# Refining a minibinder against a DnaJ-class chaperone

The target is a DnaJ-class molecular chaperone from Thermodesulfobacteriota, and the sequence used here may be just one domain of the protein. The binder is a helical minibinder of 68 residues.

Target sequence: MSKFDTINRARKTLGLPECASMGHIKANYRELLYRWHPDRCPQDPQKAAEMTRQITEAYKTLMDYCNNYKYCFSEQTVKRHRSPGELWMERFGDDPVWGKKDKNS

Starting binder: SRERRRLERRLRRAQREGTRARRQFASLARVMARLGPEPLRQFQESARDIVGDLDYEIIELEHQISLQ

Co-folded model of the target and the binder:
């Protein structure tokens, strides 16, 4: 229904934490494709196909979200990510900076 | 060098993963076709995405090895 509900359901379908890298999304999708491969579900190949369809739909949902994400390349935003240890201790770098334009150079 | 050999092991692993993924996705595509053309198309798009990432990793590793 809502965009959040759609994305959140897709995240859960792929077994992902609330924050995940692109690599994590793809790794979990590959794992689920392996798990539902017909060689591992020989008794019910139609179930394997339906599960593959569902995880593929979830994967597409998350990839569409990621591919349309608006990155901020401002000097201020980029400089905040220079210390991974500091960032880990205080916060994460996934906060959108769509309104910040306080550089003048 | 130790770094070159490390990269070469990663390259061989990525190549094996790419080969397995292509085989696995080909058999999955046959199964998905039984659900209809749209599920097959969606799966094939996603499969190409995954294979493309593996191919890109191989190219990047080959480049890194060439710099050693």
């Amino acid at each position: 229904m809502s965009k959040f509900d759609t994305i959140n359901r897709a995240r859960k379908t792929l077994g992902l934490p609330e924050c995940a890298s692109m690599g994590h999304i793809k790794a979990n999708y590959r794992e689920l494709l392996y798990r539902w491969h017909p060689d591992r579900c020989p008794q019910d190949p139609q179930k394997a196909a339906e599960m593959t369809r569902q995880i593929t739909e979830a994967y597409k949902t998350l990839m569409d979200y990621c591919n349309n994400y608006k990155y901020c390349f401002s000097e201020q935003t980029v400089k905040r990510h220079r210390s991974p240890g500091e960032l880990w201790m205080e916060r994460f770098g996934d906060d959108p900076v769509w309104g910040k334009k306080d550089k003048n150079s | 060098s130790r770094e070159r050999r490390r990269l070469e092991r990663r390259l061989r692993r990525a190549q094996r993963e790419g080969t397995r993924a292509r085989r696995q996705f080909a058999s999955l595509a046959r199964v998905m076709a039984r659900l209809g053309p749209e599920p097959l198309r969606q799966f094939q798009e996603s499969a190409r995405d995954i294979v493309g990432d593996l191919d890109y990793e191989i190219i990047e590793l080959e480049h890194q090895i060439s710099l050693q």

The site is mostly helical. On the target, Tyr29, Leu33, Thr52 and Tyr59 offer surfaces to pack against, while Lys26, Arg30, Arg53 and Lys60 supply positive charge. His37 lies in a loop, followed by Pro38 and Asp39.

The starting binder meets this site with two helices. Its first helix lays Phe25, Leu28, Val31, Met32 and Leu35 against the target and pairs Glu17 with target Arg30. Its second packs through residues including Phe43, Ser46 and Ile50, and forms salt bridges from Asp49 and Asp53 to target Lys26.

Every structure and outcome here comes from computer prediction, not from an assay. Each mutant is built on the working design, the best one so far, and is compared with it. All substitutions are in the binder.

## S27R and P39A

The likely effect of S27R with P39A is that binding gets neither stronger nor weaker. Ser27, on the binder's first helix, hydrogen-bonds to target His37. Arginine packs against that histidine instead and reaches target Asp39 to form a salt bridge. On the second helix, Ala39 gives up the packing that proline had on target Arg53. The gains and losses may cancel, or they may all matter little. The starting binder remains the working design.

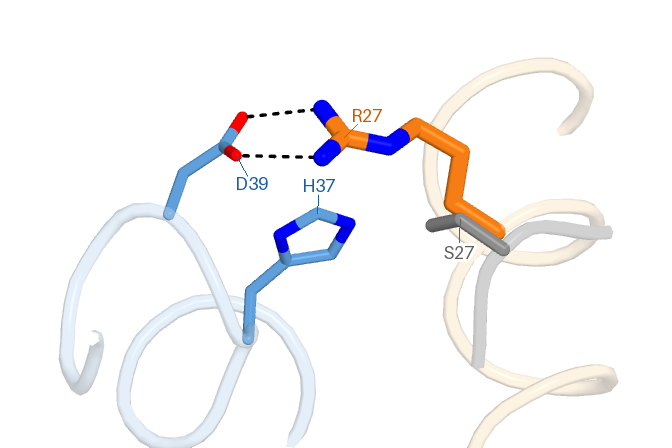
S27R near target His37 and Asp39, with the old side chain in gray, the new one in orange and target residues in blue. These views use one predicted model apiece and draw its polar contacts as dashes; the description keeps to bonds found in a majority of the models.

## P39A

Taken alone, P39A is predicted to be neutral for binding. Alanine only grazes target Arg53, where proline packed, so the proline's contact appears dispensable. Since the outcome is similar with and without S27R, that arginine's salt bridge probably adds little either. Neither substitution is kept.

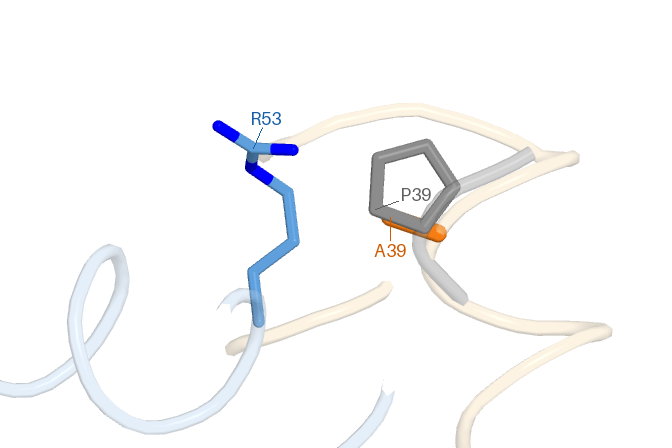
P39A beside target Arg53.

## L28D and V31H

Predicted binding deteriorates sharply after L28D and V31H, and no reliable complex emerges. In the working design, these first-helix residues cover adjoining patches: Leu28 lies against target Leu33, His37 and Pro38, and Val31 against target Pro38 and Ala49. Burying an aspartate is costly because its charge must shed water, and histidine is larger and more polar than valine. Either could spoil the fit, and both are discarded.

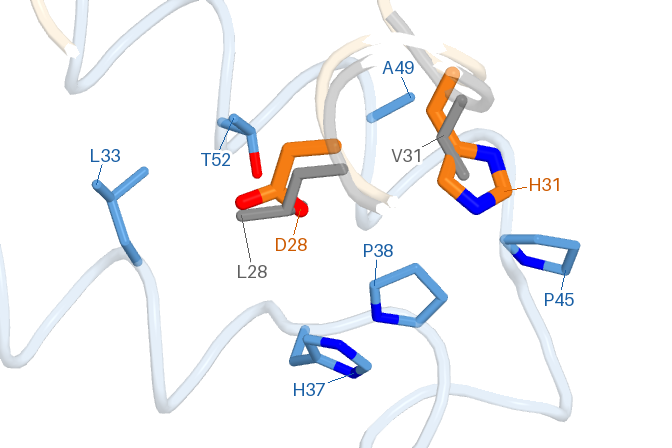
L28D and V31H with target Leu33, His37, Pro38, Pro45, Ala49 and Thr52.

## E17Q, M32L and F43K

Computed affinity after E17Q, M32L and F43K is greatly reduced, with no dependable placement of the binder. E17Q removes the charge that pairs with target Arg30. M32L puts a branched side chain where methionine lies on target Thr52 and Arg53. F43K replaces a ring resting on target Leu33 and Thr52 with a positively charged chain. Lysine in that greasy setting is a reasonable suspect, but this mutant cannot separate the three, and none is retained.

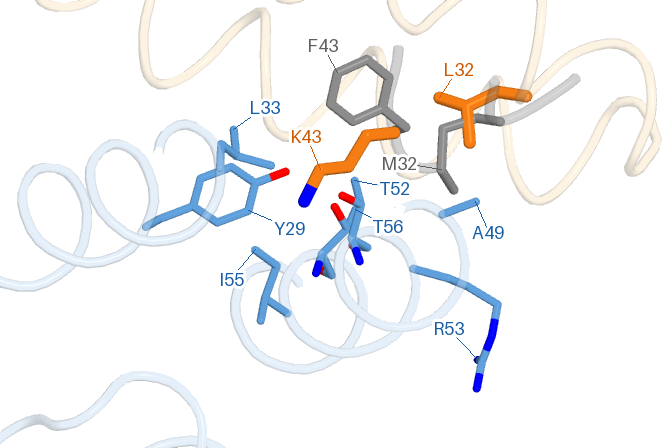
F43K and M32L, with the mutant laid onto the earlier design's pose, among target Tyr29, Leu33, Ala49, Thr52, Arg53, Ile55 and Thr56.

## F43V

F43V is expected to make binding much weaker, and the model finds no convincing way to dock it. Valine is hydrophobic, but it is much shorter than phenylalanine and may fail to reach target Leu33 and Thr52 from the second helix. It also branches next to the backbone, which helices tend to disfavor. Hydrophobicity alone is evidently not enough here, and Phe43 stays.

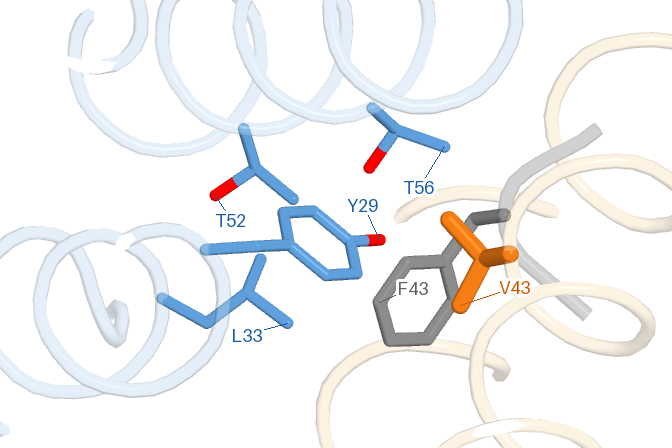
F43V facing target Tyr29, Leu33, Thr52 and Thr56.

## P39V and E45W

Together, P39V and E45W are predicted to stabilize the complex. Valine packs on target Arg53 much as proline did. The larger change is at position 45 on the second helix, where glutamate only brushes target Lys60 and tryptophan lies across target Tyr59, Lys60 and Met63. Its broad ring suits a surface made of an aromatic residue, a methionine and the carbon stem of a lysine.

Nearby, binder Ser46 gains a hydrogen bond to target Tyr29, and binder Phe43 now also touches target Thr56. Tryptophan is the likelier source of the gain, although it is not tested alone. This mutant becomes the working design.

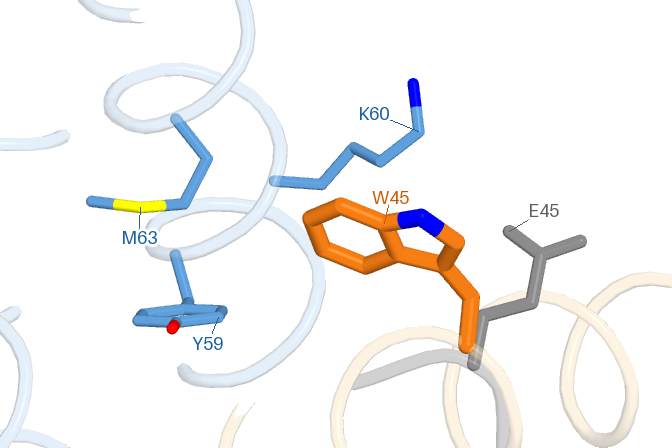
E45W with target Tyr59, Lys60 and Met63.

## I50F

Modelled binding falls steeply after I50F, leaving no trustworthy complex. Ile50, on the second helix, nestles among target Lys26, Tyr29, Arg30 and Tyr59. An aromatic ring might seem a natural partner for tyrosines, but this space is already well occupied, and a larger, rigid side chain probably cannot fit. Isoleucine is retained.

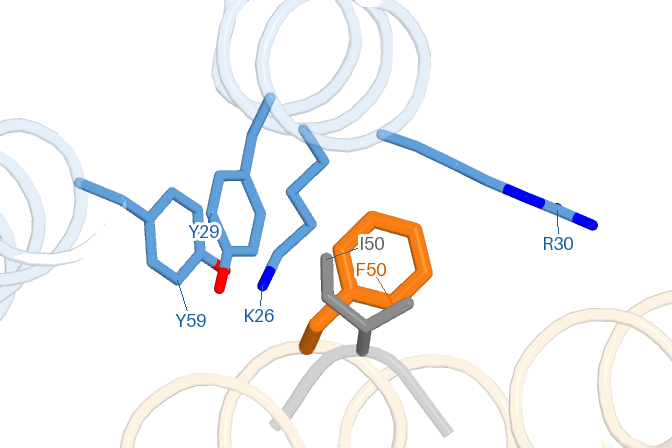
I50F among target Lys26, Tyr29, Arg30 and Tyr59.

## D49Q

Predicted affinity after D49Q is far lower, and the binder has no well-defined position. Asp49, also on the second helix, forms a salt bridge with target Lys26 and both hydrogen-bonds to and packs on target Tyr59. Glutamine can still make hydrogen bonds, but it is longer and uncharged. The result suggests that negative charge matters beside this basic part of the target. Asp49 stays.

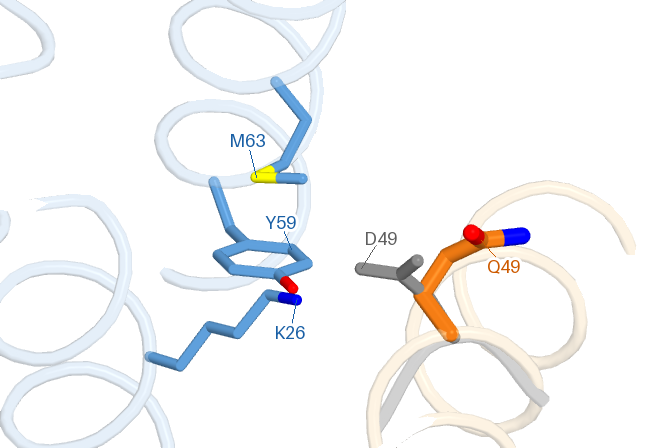
D49Q near target Lys26, Tyr59 and Met63.

## F43L

The likely effect of F43L is stronger binding. Phenylalanine packs on target Leu33, Thr52 and Thr56, whereas leucine in this model keeps only Thr56, so its own contacts do not explain the gain. The first helix adjusts too: binder Gln24 hydrogen-bonds to the backbone of target Arg30, and binder Leu35 settles on target Pro38 and Pro45, while some other packing is lost.

Leucine is slimmer than phenylalanine, reaches farther than valine and suits a helix, so it may let the binder seat more comfortably. F43L joins the working design.

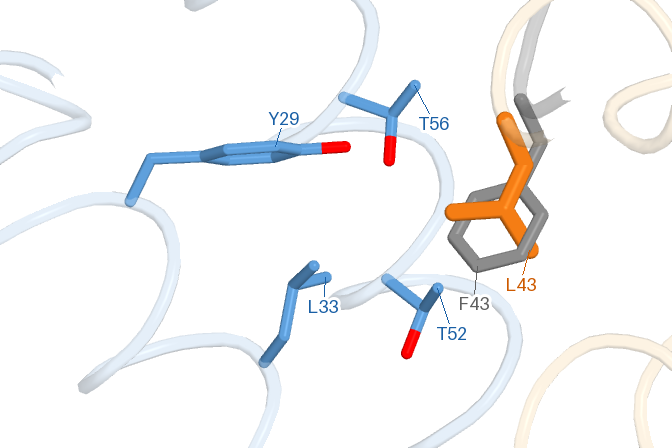
F43L facing target Tyr29, Leu33, Thr52 and Thr56.

## V31I, M32F and L35E

The combination of V31I, M32F and L35E, all on the first helix, is computed to destabilize binding. Ile31 keeps valine's contact with target Pro38 but not with His37. Phe32 covers target Ala49 and Thr52, as methionine does. Glu35 makes no lasting contact, where leucine lay on target Pro38 and Pro45. Prolines offer little to a charged side chain, so L35E is a plausible cause, though the others may contribute. All three are dropped.

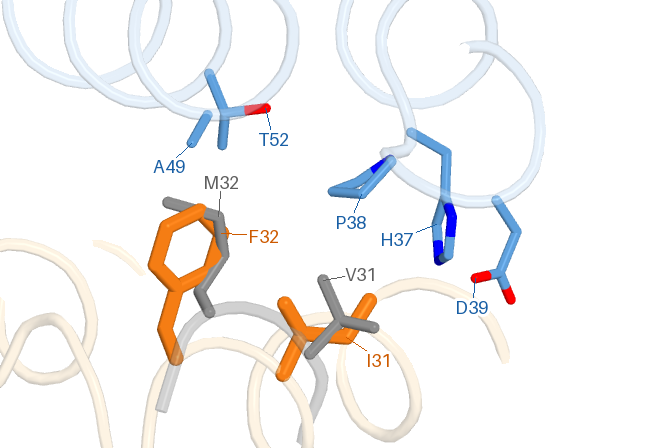
M32F and V31I with target His37, Pro38, Asp39, Ala49 and Thr52.

## Q42L

Binding is predicted to improve after Q42L. From the second helix, glutamine and leucine pack on the same target residues: Thr56, Glu57 and Lys60. These are polar, but the threonine's methyl group and the stems of the charged side chains present nonpolar carbon. Leucine probably matches that surface better than an amide with no steady hydrogen bond to the target. Q42L is carried forward.

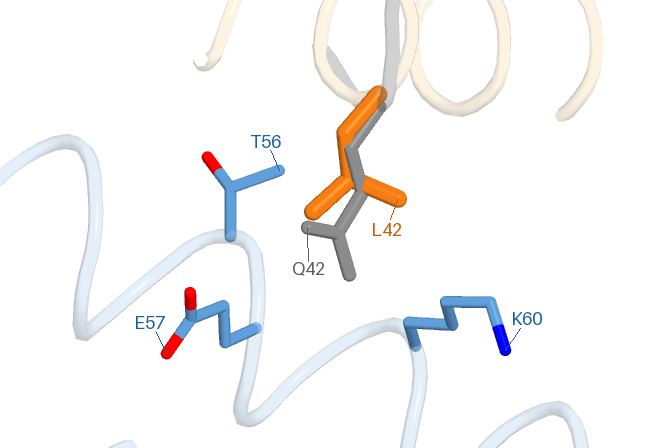
Q42L against target Thr56, Glu57 and Lys60.

## V39R

Expected affinity after V39R is greatly reduced. Binder Val39 packs on target Arg53. Arginine forms a salt bridge with target Glu50, but it also brings its positive charge close to Arg53. On the first helix, binder Phe25, Val31 and Leu35 all lose some packing. Repulsion and a disturbed fit seem to outweigh the new ion pair, so valine remains.

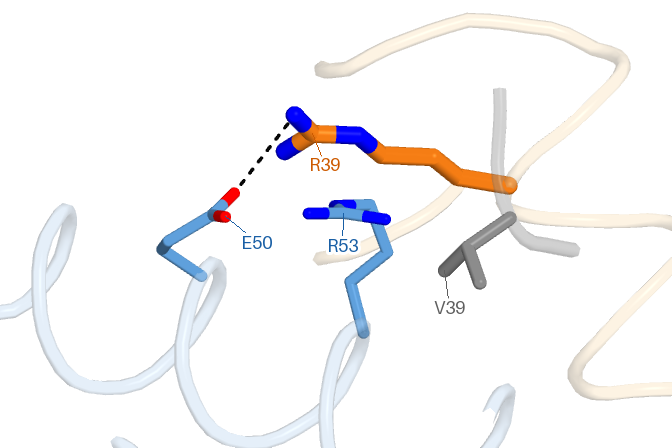
V39R between target Glu50 and Arg53.

## L35T

L35T is likely to weaken binding. Leucine reaches from the first helix to target Pro38 and Pro45, while the shorter, more polar threonine merely skims target Ala49. Binder Asp49 and Ile50 also lose their packing on target Tyr59, which hints at a shift across the interface. This single substitution supports the idea that position 35 needs a sizeable hydrophobic side chain. Leu35 is kept.

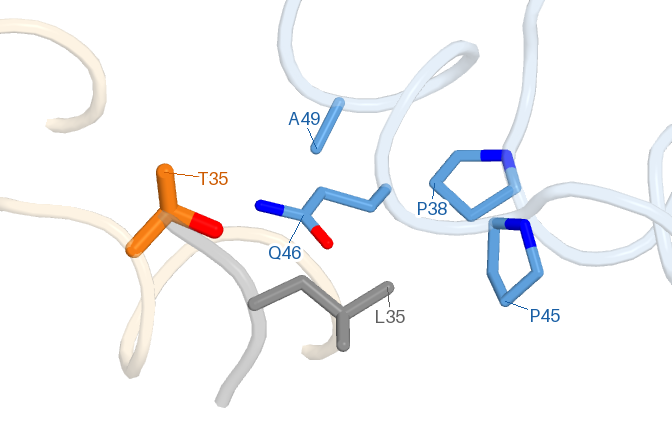
L35T with target Pro38, Pro45, Gln46 and Ala49.

## D49E

D49E comes out neutral for predicted binding. Glutamate preserves the hydrogen bond to target Tyr59 but loses the packing on that ring and the salt bridge to target Lys26. It is about as long as glutamine, which fared far worse, so charge seems more important here than length or one particular ion pair. With no clear gain, the working design keeps aspartate.

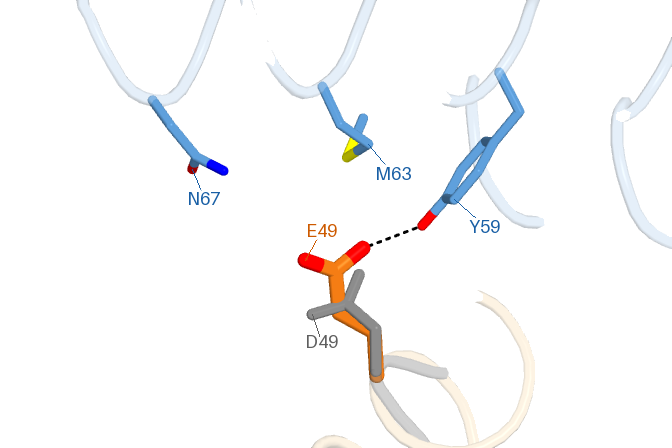
D49E, with the old binder laid onto the new pose, near target Tyr59, Met63 and Asn67.

## G18A, S46A and D49E

Computed binding deteriorates after G18A, S46A and D49E. Position 18, on the first helix, has no steady contact as either glycine or alanine. Ala46 still packs on target Tyr29 but loses serine's hydrogen bond to it and the contact with target Tyr59. Glu49 now only grazes its target neighbors, including Lys26 and Tyr59.

D49E was tolerated alone, so the decline involves the other substitutions or their combination with it. Loosening positions 46 and 49 together may leave Tyr59 poorly held. The working design is unchanged.

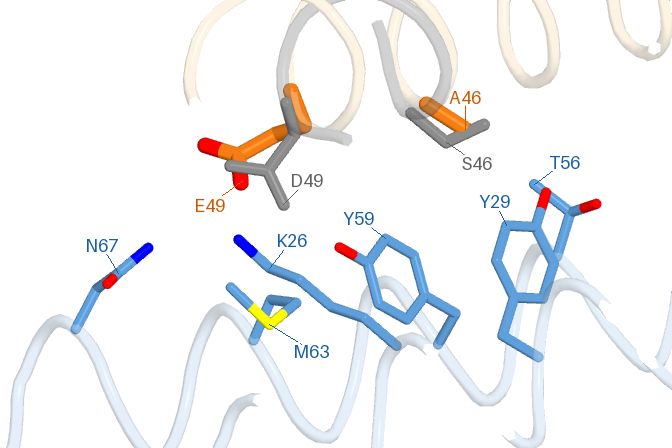
S46A and D49E with target Lys26, Tyr29, Thr56, Tyr59, Met63 and Asn67.

## L42E, S46V and I50V

Modelled affinity after L42E, S46V and I50V is far lower, and no credible complex forms. All three lie along the second helix. Glu42 would bring negative charge to a patch that includes target Glu57. Val46 adds a branch where serine sits against target Tyr29 and Tyr59, and Val50 shortens a side chain that is closely surrounded by the target. Any of these could be responsible, and none is adopted.

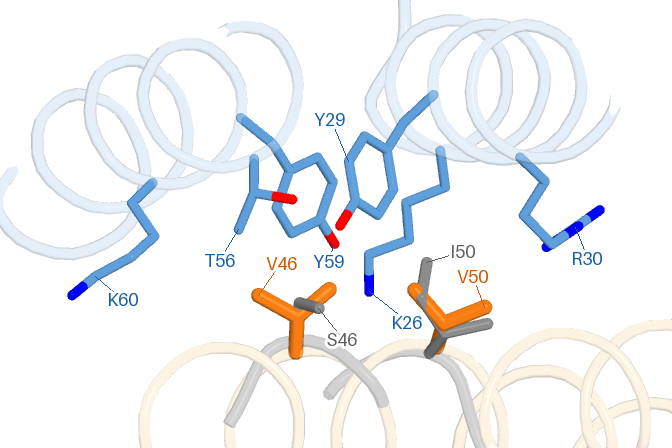
I50V and S46V among target Lys26, Tyr29, Arg30, Thr56, Tyr59 and Lys60.

## M32F and S46L

The expected effect of M32F with S46L is much weaker binding, again without a reliable docked structure. Phe32 would replace methionine on target Ala49 and Thr52, and Leu46 would replace serine against target Tyr29 and Tyr59. An earlier mutant containing Phe32 still docked, so suspicion falls mainly on Leu46, which may be too bulky for the space beside the tyrosines. Both are set aside.

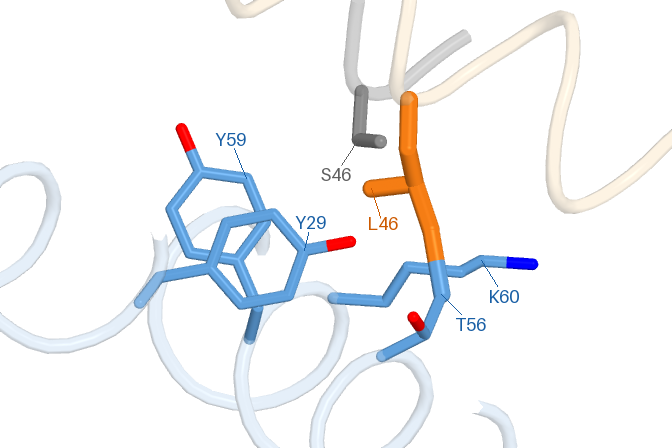
S46L facing target Tyr29, Thr56, Tyr59 and Lys60.

## R10E, M32Q and S46A

As a group, R10E, M32Q and S46A are predicted to stabilize binding. Position 10, on the first helix, has no steady target contact before or after, although reversing its charge could suit the basic site from a distance. Gln32 gives up methionine's packing on target Ala49 and Thr52. Ala46 lacks serine's hydrogen bond but this time, with Asp49 in place, packs on both target Tyr29 and Tyr59.

Elsewhere, binder Arg34 gains packing on target Pro38 and a salt bridge to target Asp39, while some first-helix packing is lost. No single substitution can be credited, and S46A has now appeared in both a loss and a gain. All three are carried forward.

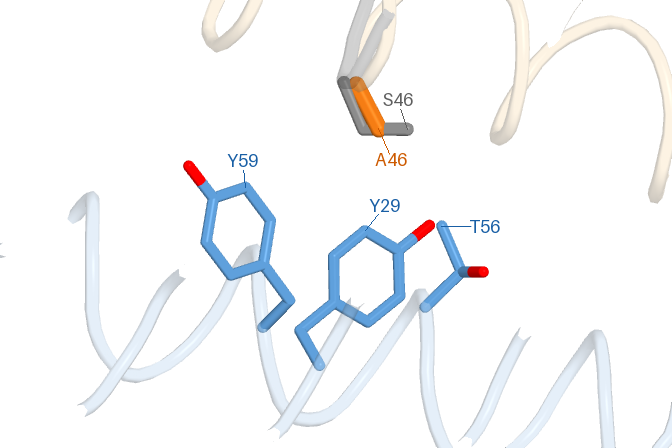
S46A facing target Tyr29, Thr56 and Tyr59.

## The final design

That last mutant is the best design of the series. It carries R10E, M32Q, P39V, Q42L, F43L, E45W and S46A, is predicted to bind far better than the starting binder, and has a confidently modelled interface.

Final binder: SRERRRLERELRRAQREGTRARRQFASLARVQARLGPEVLRLLQWAARDIVGDLDYEIIELEHQISLQ

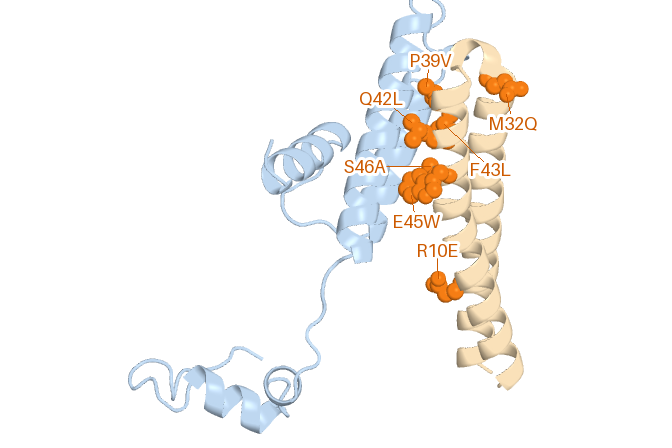
The whole final complex, with the target in pale blue, the binder in pale orange and side chains that differ from the start as orange spheres.

## What this target wants from a binder

On the binder's second helix, the predictions favor hydrophobic side chains of carefully matched size. Leu42 covers target Thr56 and Glu57, and Leu43 rests on target Leu33 and Thr52 in the final model. Ile50 fits among target Tyr29, Arg30 and Tyr59. Trp45 on target Tyr59, Lys60 and Met63, and a small residue at binder position 46, also appear favorable, though both rest on combined substitutions. Negative charge is preferred at position 49, where aspartate joins binder Asp53 in pairing with target Lys26.

On the first helix, the models favor keeping Leu28, Val31 and Leu35 nonpolar against the target surface around Leu33, His37 and Pro38. Around them, binder Glu17 and Gln24 engage target Arg30, Ser27 hydrogen-bonds to target His37, and Arg34 pairs with target Asp39.

The predictions argue against arginine at binder position 39, valine at 43, phenylalanine at 50, glutamine at 49 and threonine at 35. Less directly, they discourage bulk at 46 and charged side chains at 28, 35, 42 and 43. Overall, they reward a close fit and suitable charge more than added size or an extra salt bridge.